# Mutating a nanobody against a methyltransferase DNA-binding domain

The target is the methylated-DNA-[protein]-cysteine S-methyltransferase DNA binding domain-containing protein from Cellvibrionaceae.

Target sequence: MINSHPHSHKKSEPPTEPISKEEALYLALSKIPKGKVITYGDLATLAGRPGAARWAGTMLKRLPKDTTLPWHRVINSHGTLSLREYTHRIELQRARLQEEGILFKGDKIPLSIYRW

Starting nanobody, numbered sequentially: QVQLVESGGGLVQAGGSLRLSCAVSGRTFIIEIMGWFRQAPGKEREFVAGINLIDGSTYVADSAKGRFTISRDNAKNSVYLQMDSLKPEDTALYYCAAQRIKGYSGYPDPSYYDYWGQGTQVTVSS

Co-folded model of the target and the binder:
């Protein structure tokens, strides 16, 4: 409960909580459209942390298996699906992107066509 | 932050219908899950139905399956609980609740919900 006693700023309504860096990343992730991809660096930039691609990758690894967030739309800067800890998920990621209309060239996604 | 205001409760005869509304205001963009709970006197709070606002998926408790439908209207920042074939055991105070974005849902567990409305009473007479 919010307290409003001596030195108080009259918090009859609690101050707006800052959006955590985790929430900012989840919000950015949720906006990627079907049929488009971004890189881990793009995701980090959209979440307000430019240059933090490794952090973005770590956050995606932490998502539960049943997440509804579109983690599959995030790929590396070379246009491939490589996540070392997600090798078993690469087939799932590929399948979901194909269902969304992405046409792979071998193991690469043409970023000039599909990058959001 | 986020405010939730329920409406649409009232007195209805068994077999009747009601539509509950939950108006969501404030920082609505941070909300991933909306849920309806209910509590009858002397009973524990019970999950009724939930909706994931990101992908539109829904989950309805067994006690309400086939009778209740949860839906949303993004233009009005509102979530609805359509209650059909009402029974006296549906009599309860109905609460709207919301979870901040976490990347996963905890539908039936009230401890995962960050914001709660004040409730709207539904009374079903036999």
């Amino acid at each position: 409960m919010i307290n409003s006693h001596p030195h108080s700023h009259k918090k009859s309504e609690p101050p707006t909580e800052p959006i955590s860096k985790e929430e900012a990343l989840y919000l950015a992730l949720s906006k990627i459209p079907k049929g488009k991809v971004i890189t881990y660096g793009d995701l980090a930039t959209l979440a307000g942390r430019p240059g933090a691609a490794r952090w973005a990758g770590t956050m995606l690894k932490r998502l539960p298996k049943d997440t509804t967030l579109p983690w599959h739309r995030v790929i590396n800067s070379h246009g491939t699906l490589s996540l070392r800890e997600y090798t078993h998920r690469i087939e799932l990621q590929r399948a979901r992107l194909q269902e969304e209309g992405i046409l792979f060239k071998g193991d690469k996604i043409p970023l000039s066509i599909y990058r959001w | 932050q986020v405010q939730l205001v329920e409406s649409g409760g009232g007195l209805v005869q068994a077999g009747g219908s009601l539509r509950l509304s939950c108006a969501v205001s404030g920082r609505t963009f941070i909300i991933e899950i909306m849920g309806w709970f209910r509590q009858a006197p002397g009973k524990e709070r019970e999950f009724v139905a939930g909706i994931n606002l990101i992908d539109g998926s829904t989950y309805v408790a067994d006690s309400a399956k086939g009778r209740f439908t949860i839906s949303r209207d993004n233009a009005k920042n509102s979530v609805y609980l359509q209650m059909d074939s009402l029974k006296p055991e549906d009599t309860a105070l109905y609460y709207c609740a919301a979870q901040r974005i976490k990347g996963y849902s905890g539908y039936p567990d009230p401890s995962y919900y960050d914001y709660w409305g004040q409730g709207t009473q539904v009374t079903v007479s036999s």

All structures and binding outcomes here come from computation, not measurement.

## Arginine 27 to serine, proline 108 to tyrosine

The binder's Arg27, in CDR1, lies against target Thr16 and Ile19 and hydrogen-bonds to the Glu17 backbone, while Pro108 in CDR3 has no lasting contact. What do serine and tyrosine do in their places?

Predicted affinity increases, and this mutant becomes the parent for further mutations. The binder shifts: Ser27 rests on target Glu17, Gln1 bonds to that glutamate, and Ile30 reaches target Leu27. Tyr108 makes no stable contact. The repositioning may help, but neither mutation can be credited alone.

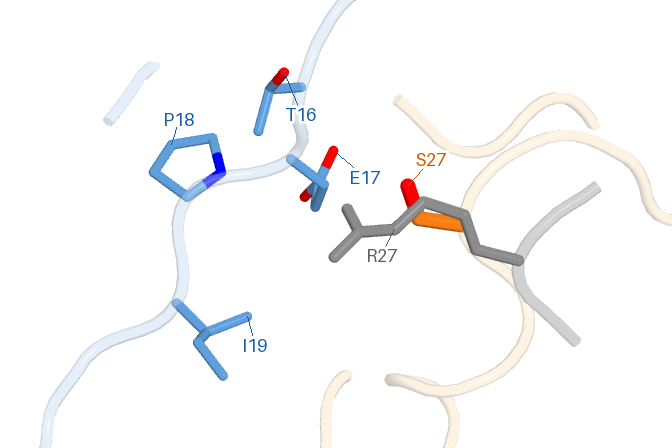
Arginine 27 to serine beside target Thr16, Glu17 and Ile19, with the old side chain gray, the new orange and target residues blue. Throughout, dashed lines are the polar contacts of just the one model drawn; the text goes by what most predictions agree on, which may be fewer bonds.

## Phenylalanine 29 to tyrosine, glutamate 32 to leucine

In CDR1, Phe29 touches target Ile19 and Leu27, and Glu32 hydrogen-bonds to target Thr68. What if one gains a hydroxyl and the other turns hydrophobic?

The modelled interface deteriorates sharply. In a shifted pose, Tyr29 bonds to the target's Glu17 backbone but leaves Leu27, Leu32 only grazes target Thr68, and binder Ile30 loses its packing. Disrupted hydrophobic contact is a plausible cause.

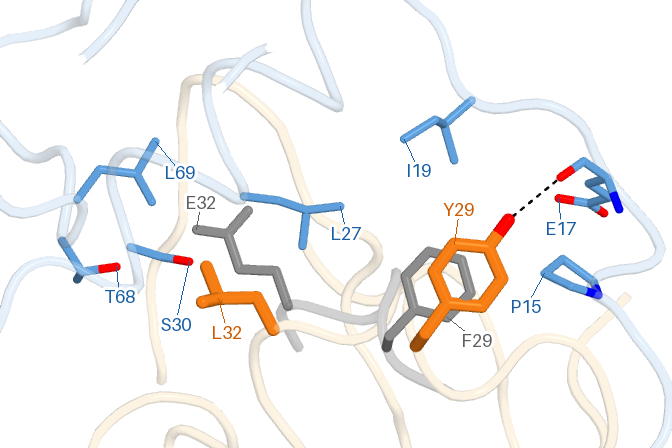
Phenylalanine 29 to tyrosine and glutamate 32 to leucine, with target Glu17, Ile19, Leu27 and Thr68.

## Glycine 103 to glutamine

Gly103 in CDR3 hydrogen-bonds through its backbone to target Thr67. What does a glutamine side chain change?

This mutant is predicted to bind far more weakly, and no reliable pose emerges. The loop probably needs glycine's small size or unusual backbone freedom.

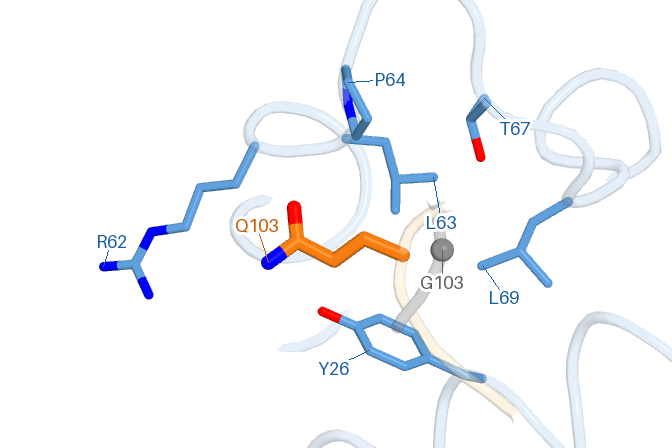
Glycine 103 to glutamine, with target Tyr26, Leu63, Pro64 and Thr67.

## Isoleucine 30 to aspartate, tyrosine 104 to glutamate, aspartate 114 to glycine

Ile30 meets target Ile19, Glu23 and Leu27, Tyr104 lies on target Pro64 and Asp66, and Asp114 has no regular partner. How do two new acids and a glycine fare?

They underperform badly in silico, leaving the binder's placement uncertain. Carboxylates near target Glu23 and Asp66 may be repelled, though the three effects cannot be separated.

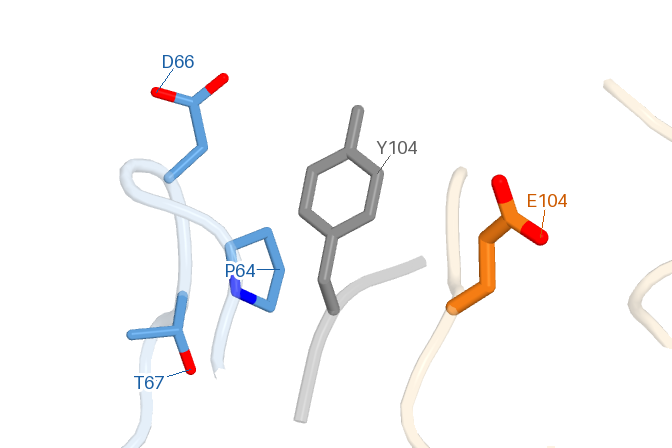
Tyrosine 104 to glutamate, overlaid on the parent's pose beside target Pro64, Asp66 and Thr67.

## Arginine 100 to phenylalanine, isoleucine 101 to tryptophan

In CDR3, Arg100 forms salt bridges with target Glu17 and Glu23 and bonds to the Pro18 backbone. Ile101 sits against the target helix at Glu23, Tyr26 and Leu27. What happens with aromatics at both positions?

Predicted affinity decreases steeply, with no dependable pose. Phenylalanine cannot form salt bridges, and tryptophan may crowd the helix.

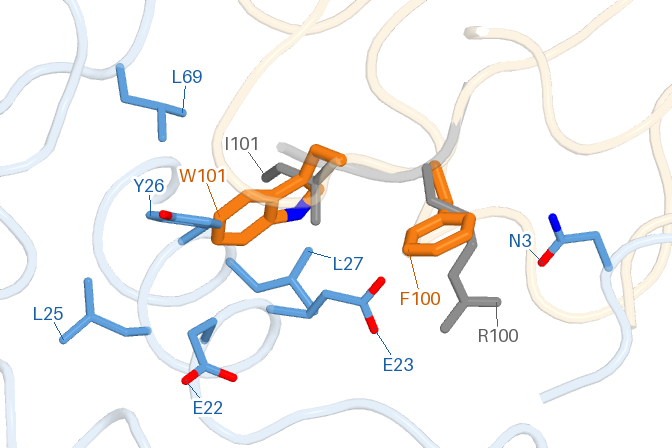
Arginine 100 to phenylalanine and isoleucine 101 to tryptophan, overlaid on the parent's pose near target Glu23, Tyr26 and Leu27.

## Phenylalanine 29 to valine

Phe29 spans target Ile19 and Leu27. How does a smaller hydrophobe, valine, compare?

Much weaker binding is predicted. Val29 merely brushes target Glu23, and the binder moves, gaining hydrogen bonds to target Asp66 and Thr68 while its Gln1 and Ser27 release target Glu17. The ring's reach seems to hold CDR1 in place.

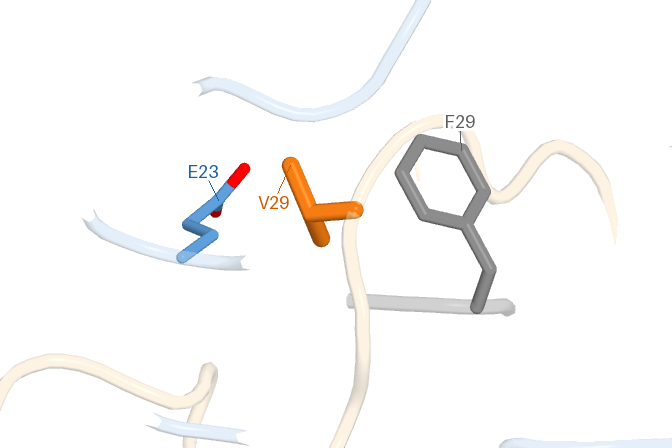
Phenylalanine 29 to valine near target Glu23, with the parent overlaid on the new pose.

## Tyrosine 104 to serine

Tyr104 leans on target Pro64 and Asp66. What follows from trimming it to serine?

Predicted affinity is essentially unchanged, and the parent stays. Ser104 hardly reaches target Pro64, but neighboring Ser105 gains a hydrogen bond to target Asp66, perhaps offsetting the lost packing.

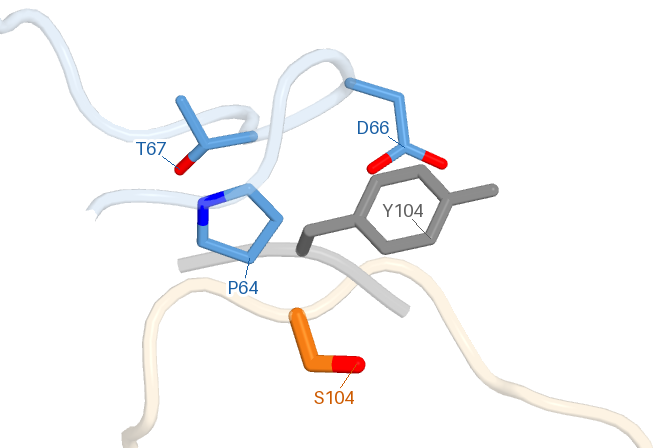
Tyrosine 104 to serine, with target Pro64, Asp66 and Thr67.

## Serine 27 to aspartate, aspartate 114 to glutamate, tyrosine 115 to asparagine

Ser27 touches target Glu17, Tyr115 hydrogen-bonds to it, and Asp114 has no stable contact. What comes of changing all three?

The mutant greatly underperforms in silico and finds no convincing pose. Asp27 may repel target Glu17, and Asn115 may be too short to reach it.

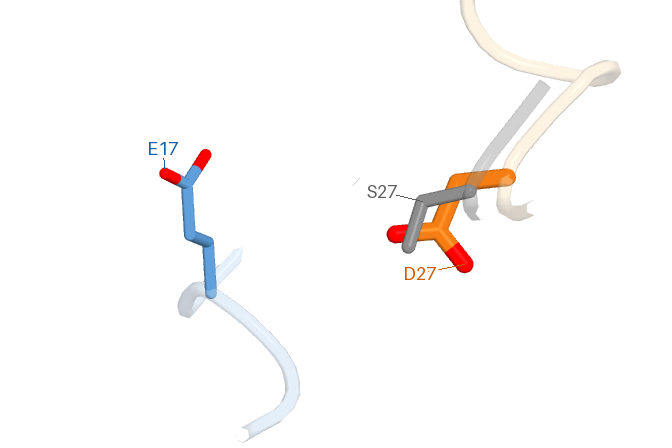
Serine 27 to aspartate, with target Glu17.

## Isoleucine 30 to leucine, aspartate 114 to proline, tyrosine 115 to arginine

Ile30 contacts target Ile19, Glu23 and Leu27, while Tyr115, beside the unengaged Asp114, bonds to target Glu17. How does the interface respond to these replacements?

In the model, it deteriorates severely. Leu30 touches target Glu17 and Ile19, abandoning the helix, and neither Pro114 nor Arg115 holds a contact. The lost interactions or proline's rigidity could be responsible.

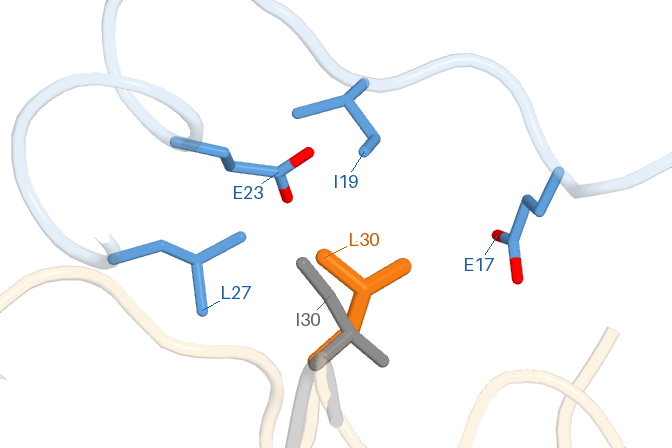
Isoleucine 30 to leucine, with target Glu17, Ile19, Glu23 and Leu27.

## Leucine 53 to phenylalanine

Leu53 in CDR2 makes no persistent target contact. Does phenylalanine there matter?

The mutant is predicted to bind more tightly and becomes the parent. Phe53 has no persistent contact either, and binder Ile54 leaves target Ser30, so the contacts do not explain the gain.

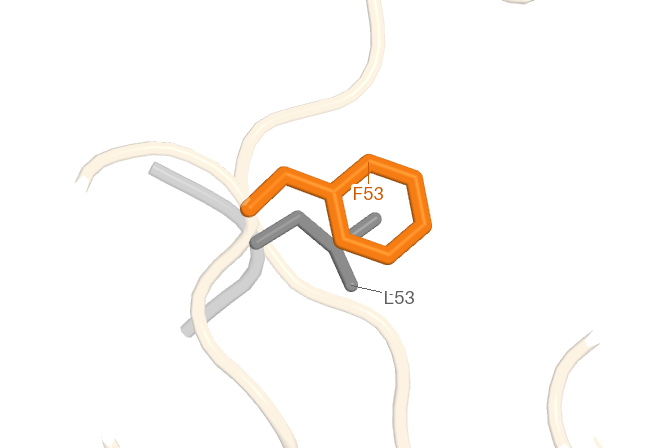
Leucine 53 to phenylalanine, with no target residue near enough to draw.

## Glutamate 32 to leucine, glycine 56 to aspartate, tyrosine 104 to glycine

Glu32 now only skims target Thr68 and Leu69, Gly56 in CDR2 lacks a partner, and Tyr104 rests on target Asp66. What does this trio of mutations do?

The modelled interface improves, and all three are carried forward. The new residues touch the target lightly at most, but Ser105 bonds through its backbone to target Asp66, Ile101 reaches target Leu69, and Ile54 regains target Ser30. Binder Ile30 and Asn52 lose some packing. Glycine may let CDR3 settle closer, although its effect is not isolated.

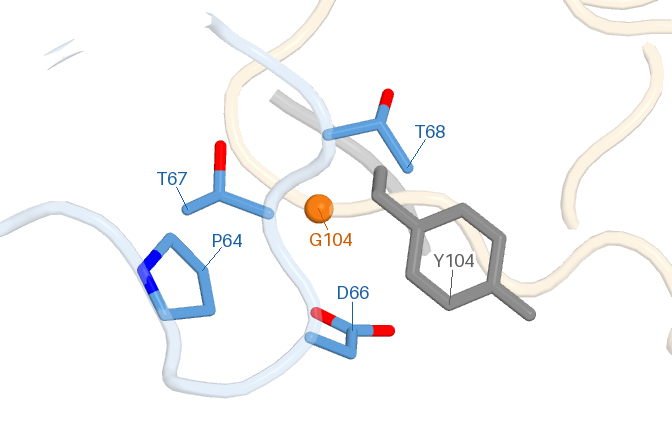
Tyrosine 104 to glycine, with target Pro64, Asp66, Thr67 and Thr68.

## Phenylalanine 29 to glycine, asparagine 52 to serine

Phe29 presses on target Leu27, and Asn52 hydrogen-bonds to target Thr68. What if both shrink?

A large decrease in predicted affinity follows. Ser52 keeps the bond and Ile54 moves from target Ser30 to Thr68, but Gly29 scarcely meets target Leu27. Given the valine result, the missing ring is the likelier cause.

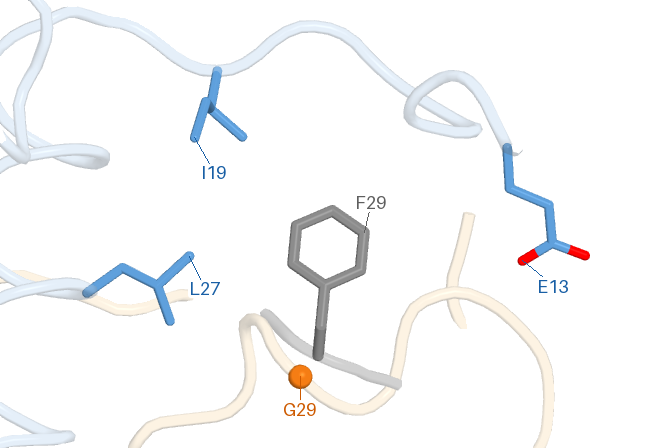
Phenylalanine 29 to glycine, with target Glu13, Ile19 and Leu27.

## Glycine 104 to phenylalanine

Gly104 lightly brushes target Pro64, Asp66 and Thr67. What does a ring bring here?

The mutant is predicted to bind more weakly. Phe104 only grazes target Pro64, and although Ile30 regains target Ile19, Ser105 loses target Asp66 and Ile101 loses target Leu69. Bulk apparently keeps the neighbors from their partners.

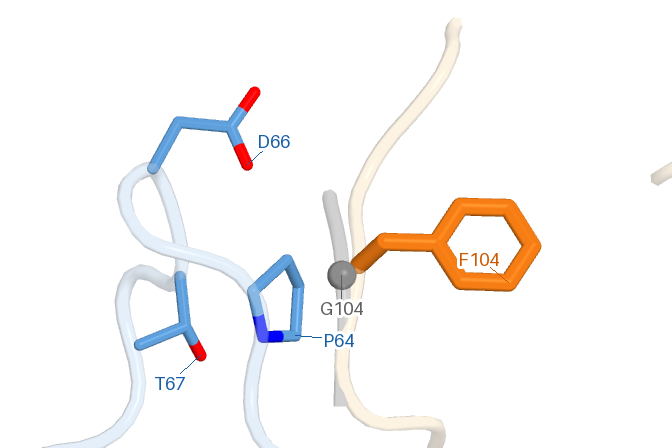
Glycine 104 to phenylalanine, with target Pro64, Asp66 and Thr67.

## Lysine 102 to valine, glycine 103 to isoleucine

Lys102 has glancing contact with target Tyr26 and Leu69, and the Gly103 backbone bonds to target Thr67. How do branched hydrophobes fare here?

Predicted affinity decreases drastically, and the pose is unresolved. Losing Gly103 could suffice, as glutamine suggested, while valine's share is unknown.

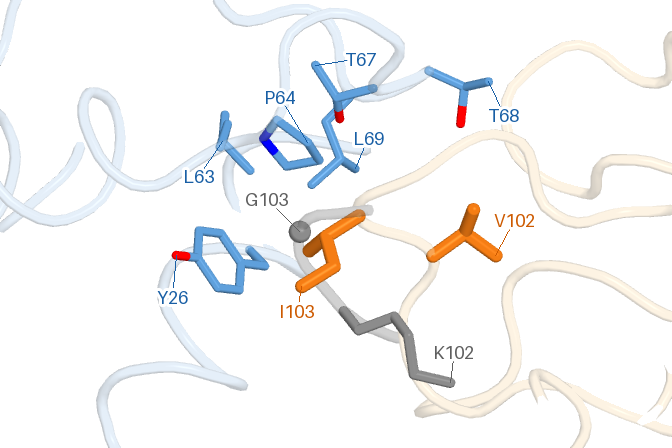
Lysine 102 to valine and glycine 103 to isoleucine, with target Tyr26, Pro64, Thr67 and Leu69.

## Serine 105 to threonine, tyrosine 115 to arginine

Ser105 hydrogen-bonds with target Asp66, and Tyr115 now just skirts target Glu17. What do an added methyl and a positive charge do?

This pair underperforms the parent in silico. Thr105 still bonds to target Asp66, Arg115 finds no lasting partner, and binder Ile30 and Asn52 gain packing. These contacts offer no clear explanation.

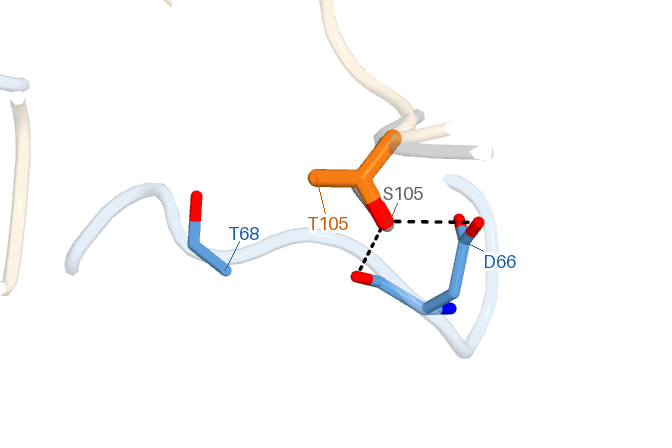
Serine 105 to threonine, with target Asp66 and Thr68.

## Isoleucine 101 to phenylalanine, glycine 103 to serine, serine 105 to glycine

Ile101 nestles among target Glu23, Tyr26, Leu27 and Leu69, while Gly103 and Ser105 bond to target Thr67 and Asp66. What results from reshaping this stretch?

The modelled interface deteriorates greatly. Phe101 trades target Glu23 for Ser30, Ser103 loses the bond to target Thr67, and Gly105 bonds to target Thr68 instead. Despite some new packing elsewhere, binder Ser27, Phe29 and Gly106 lose contacts, suggesting that the altered CDR3 also unsettles CDR1. The parent stays.

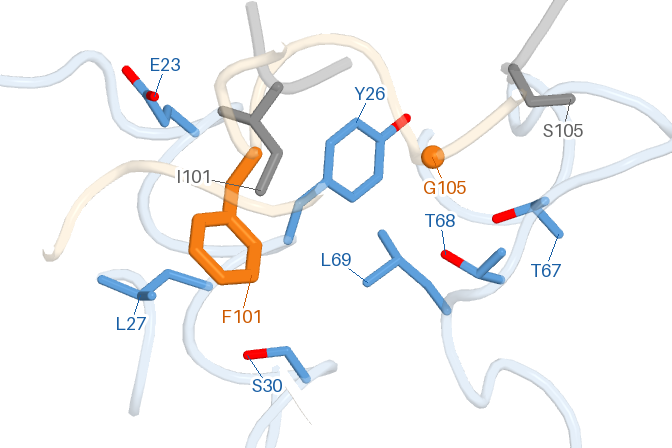
Isoleucine 101 to phenylalanine and serine 105 to glycine, with target Tyr26, Leu27, Ser30 and Thr68.

## What the target wants from a binder

The best design, which far outperforms the start in silico, carries arginine 27 to serine, glutamate 32 to leucine, leucine 53 to phenylalanine, glycine 56 to aspartate, tyrosine 104 to glycine and proline 108 to tyrosine.

Its sequence: QVQLVESGGGLVQAGGSLRLSCAVSGSTFIILIMGWFRQAPGKEREFVAGINFIDDSTYVADSAKGRFTISRDNAKNSVYLQMDSLKPEDTALYYCAAQRIKGGSGYYDPSYYDYWGQGTQVTVSS

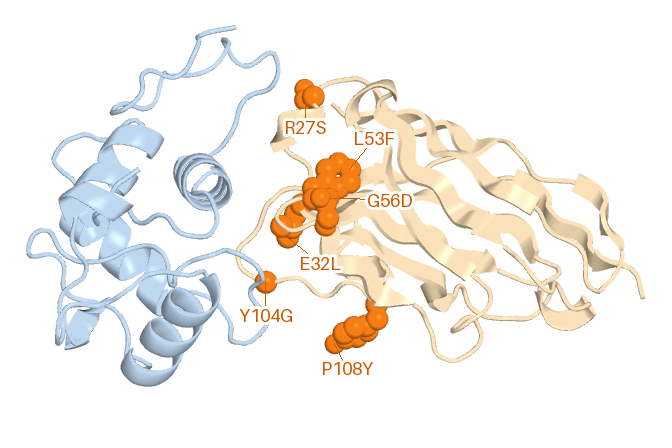
The final complex, with the target pale blue, the binder pale orange and side chains that differ from the start as orange spheres.

The predictions favor hydrophobic side chains against the target helix around Leu27, supplied by binder Phe29, Ile30 and Ile101, and a positive Arg100 paired with target Glu17 and Glu23. Along the target's Asp66–Thr68 loop, they favor small hydrogen-bonding residues: binder Gly103, Ser105, Gly106 and Asn52, with little bulk at 104. They also favor binder Phe53, for unclear reasons.

Single mutations argue most directly against shrinking binder Phe29, enlarging Gly103 or giving Gly104 a ring. Combined mutations warn, less specifically, against acids at binder positions 27 and 30 and aromatics at 100 and 101.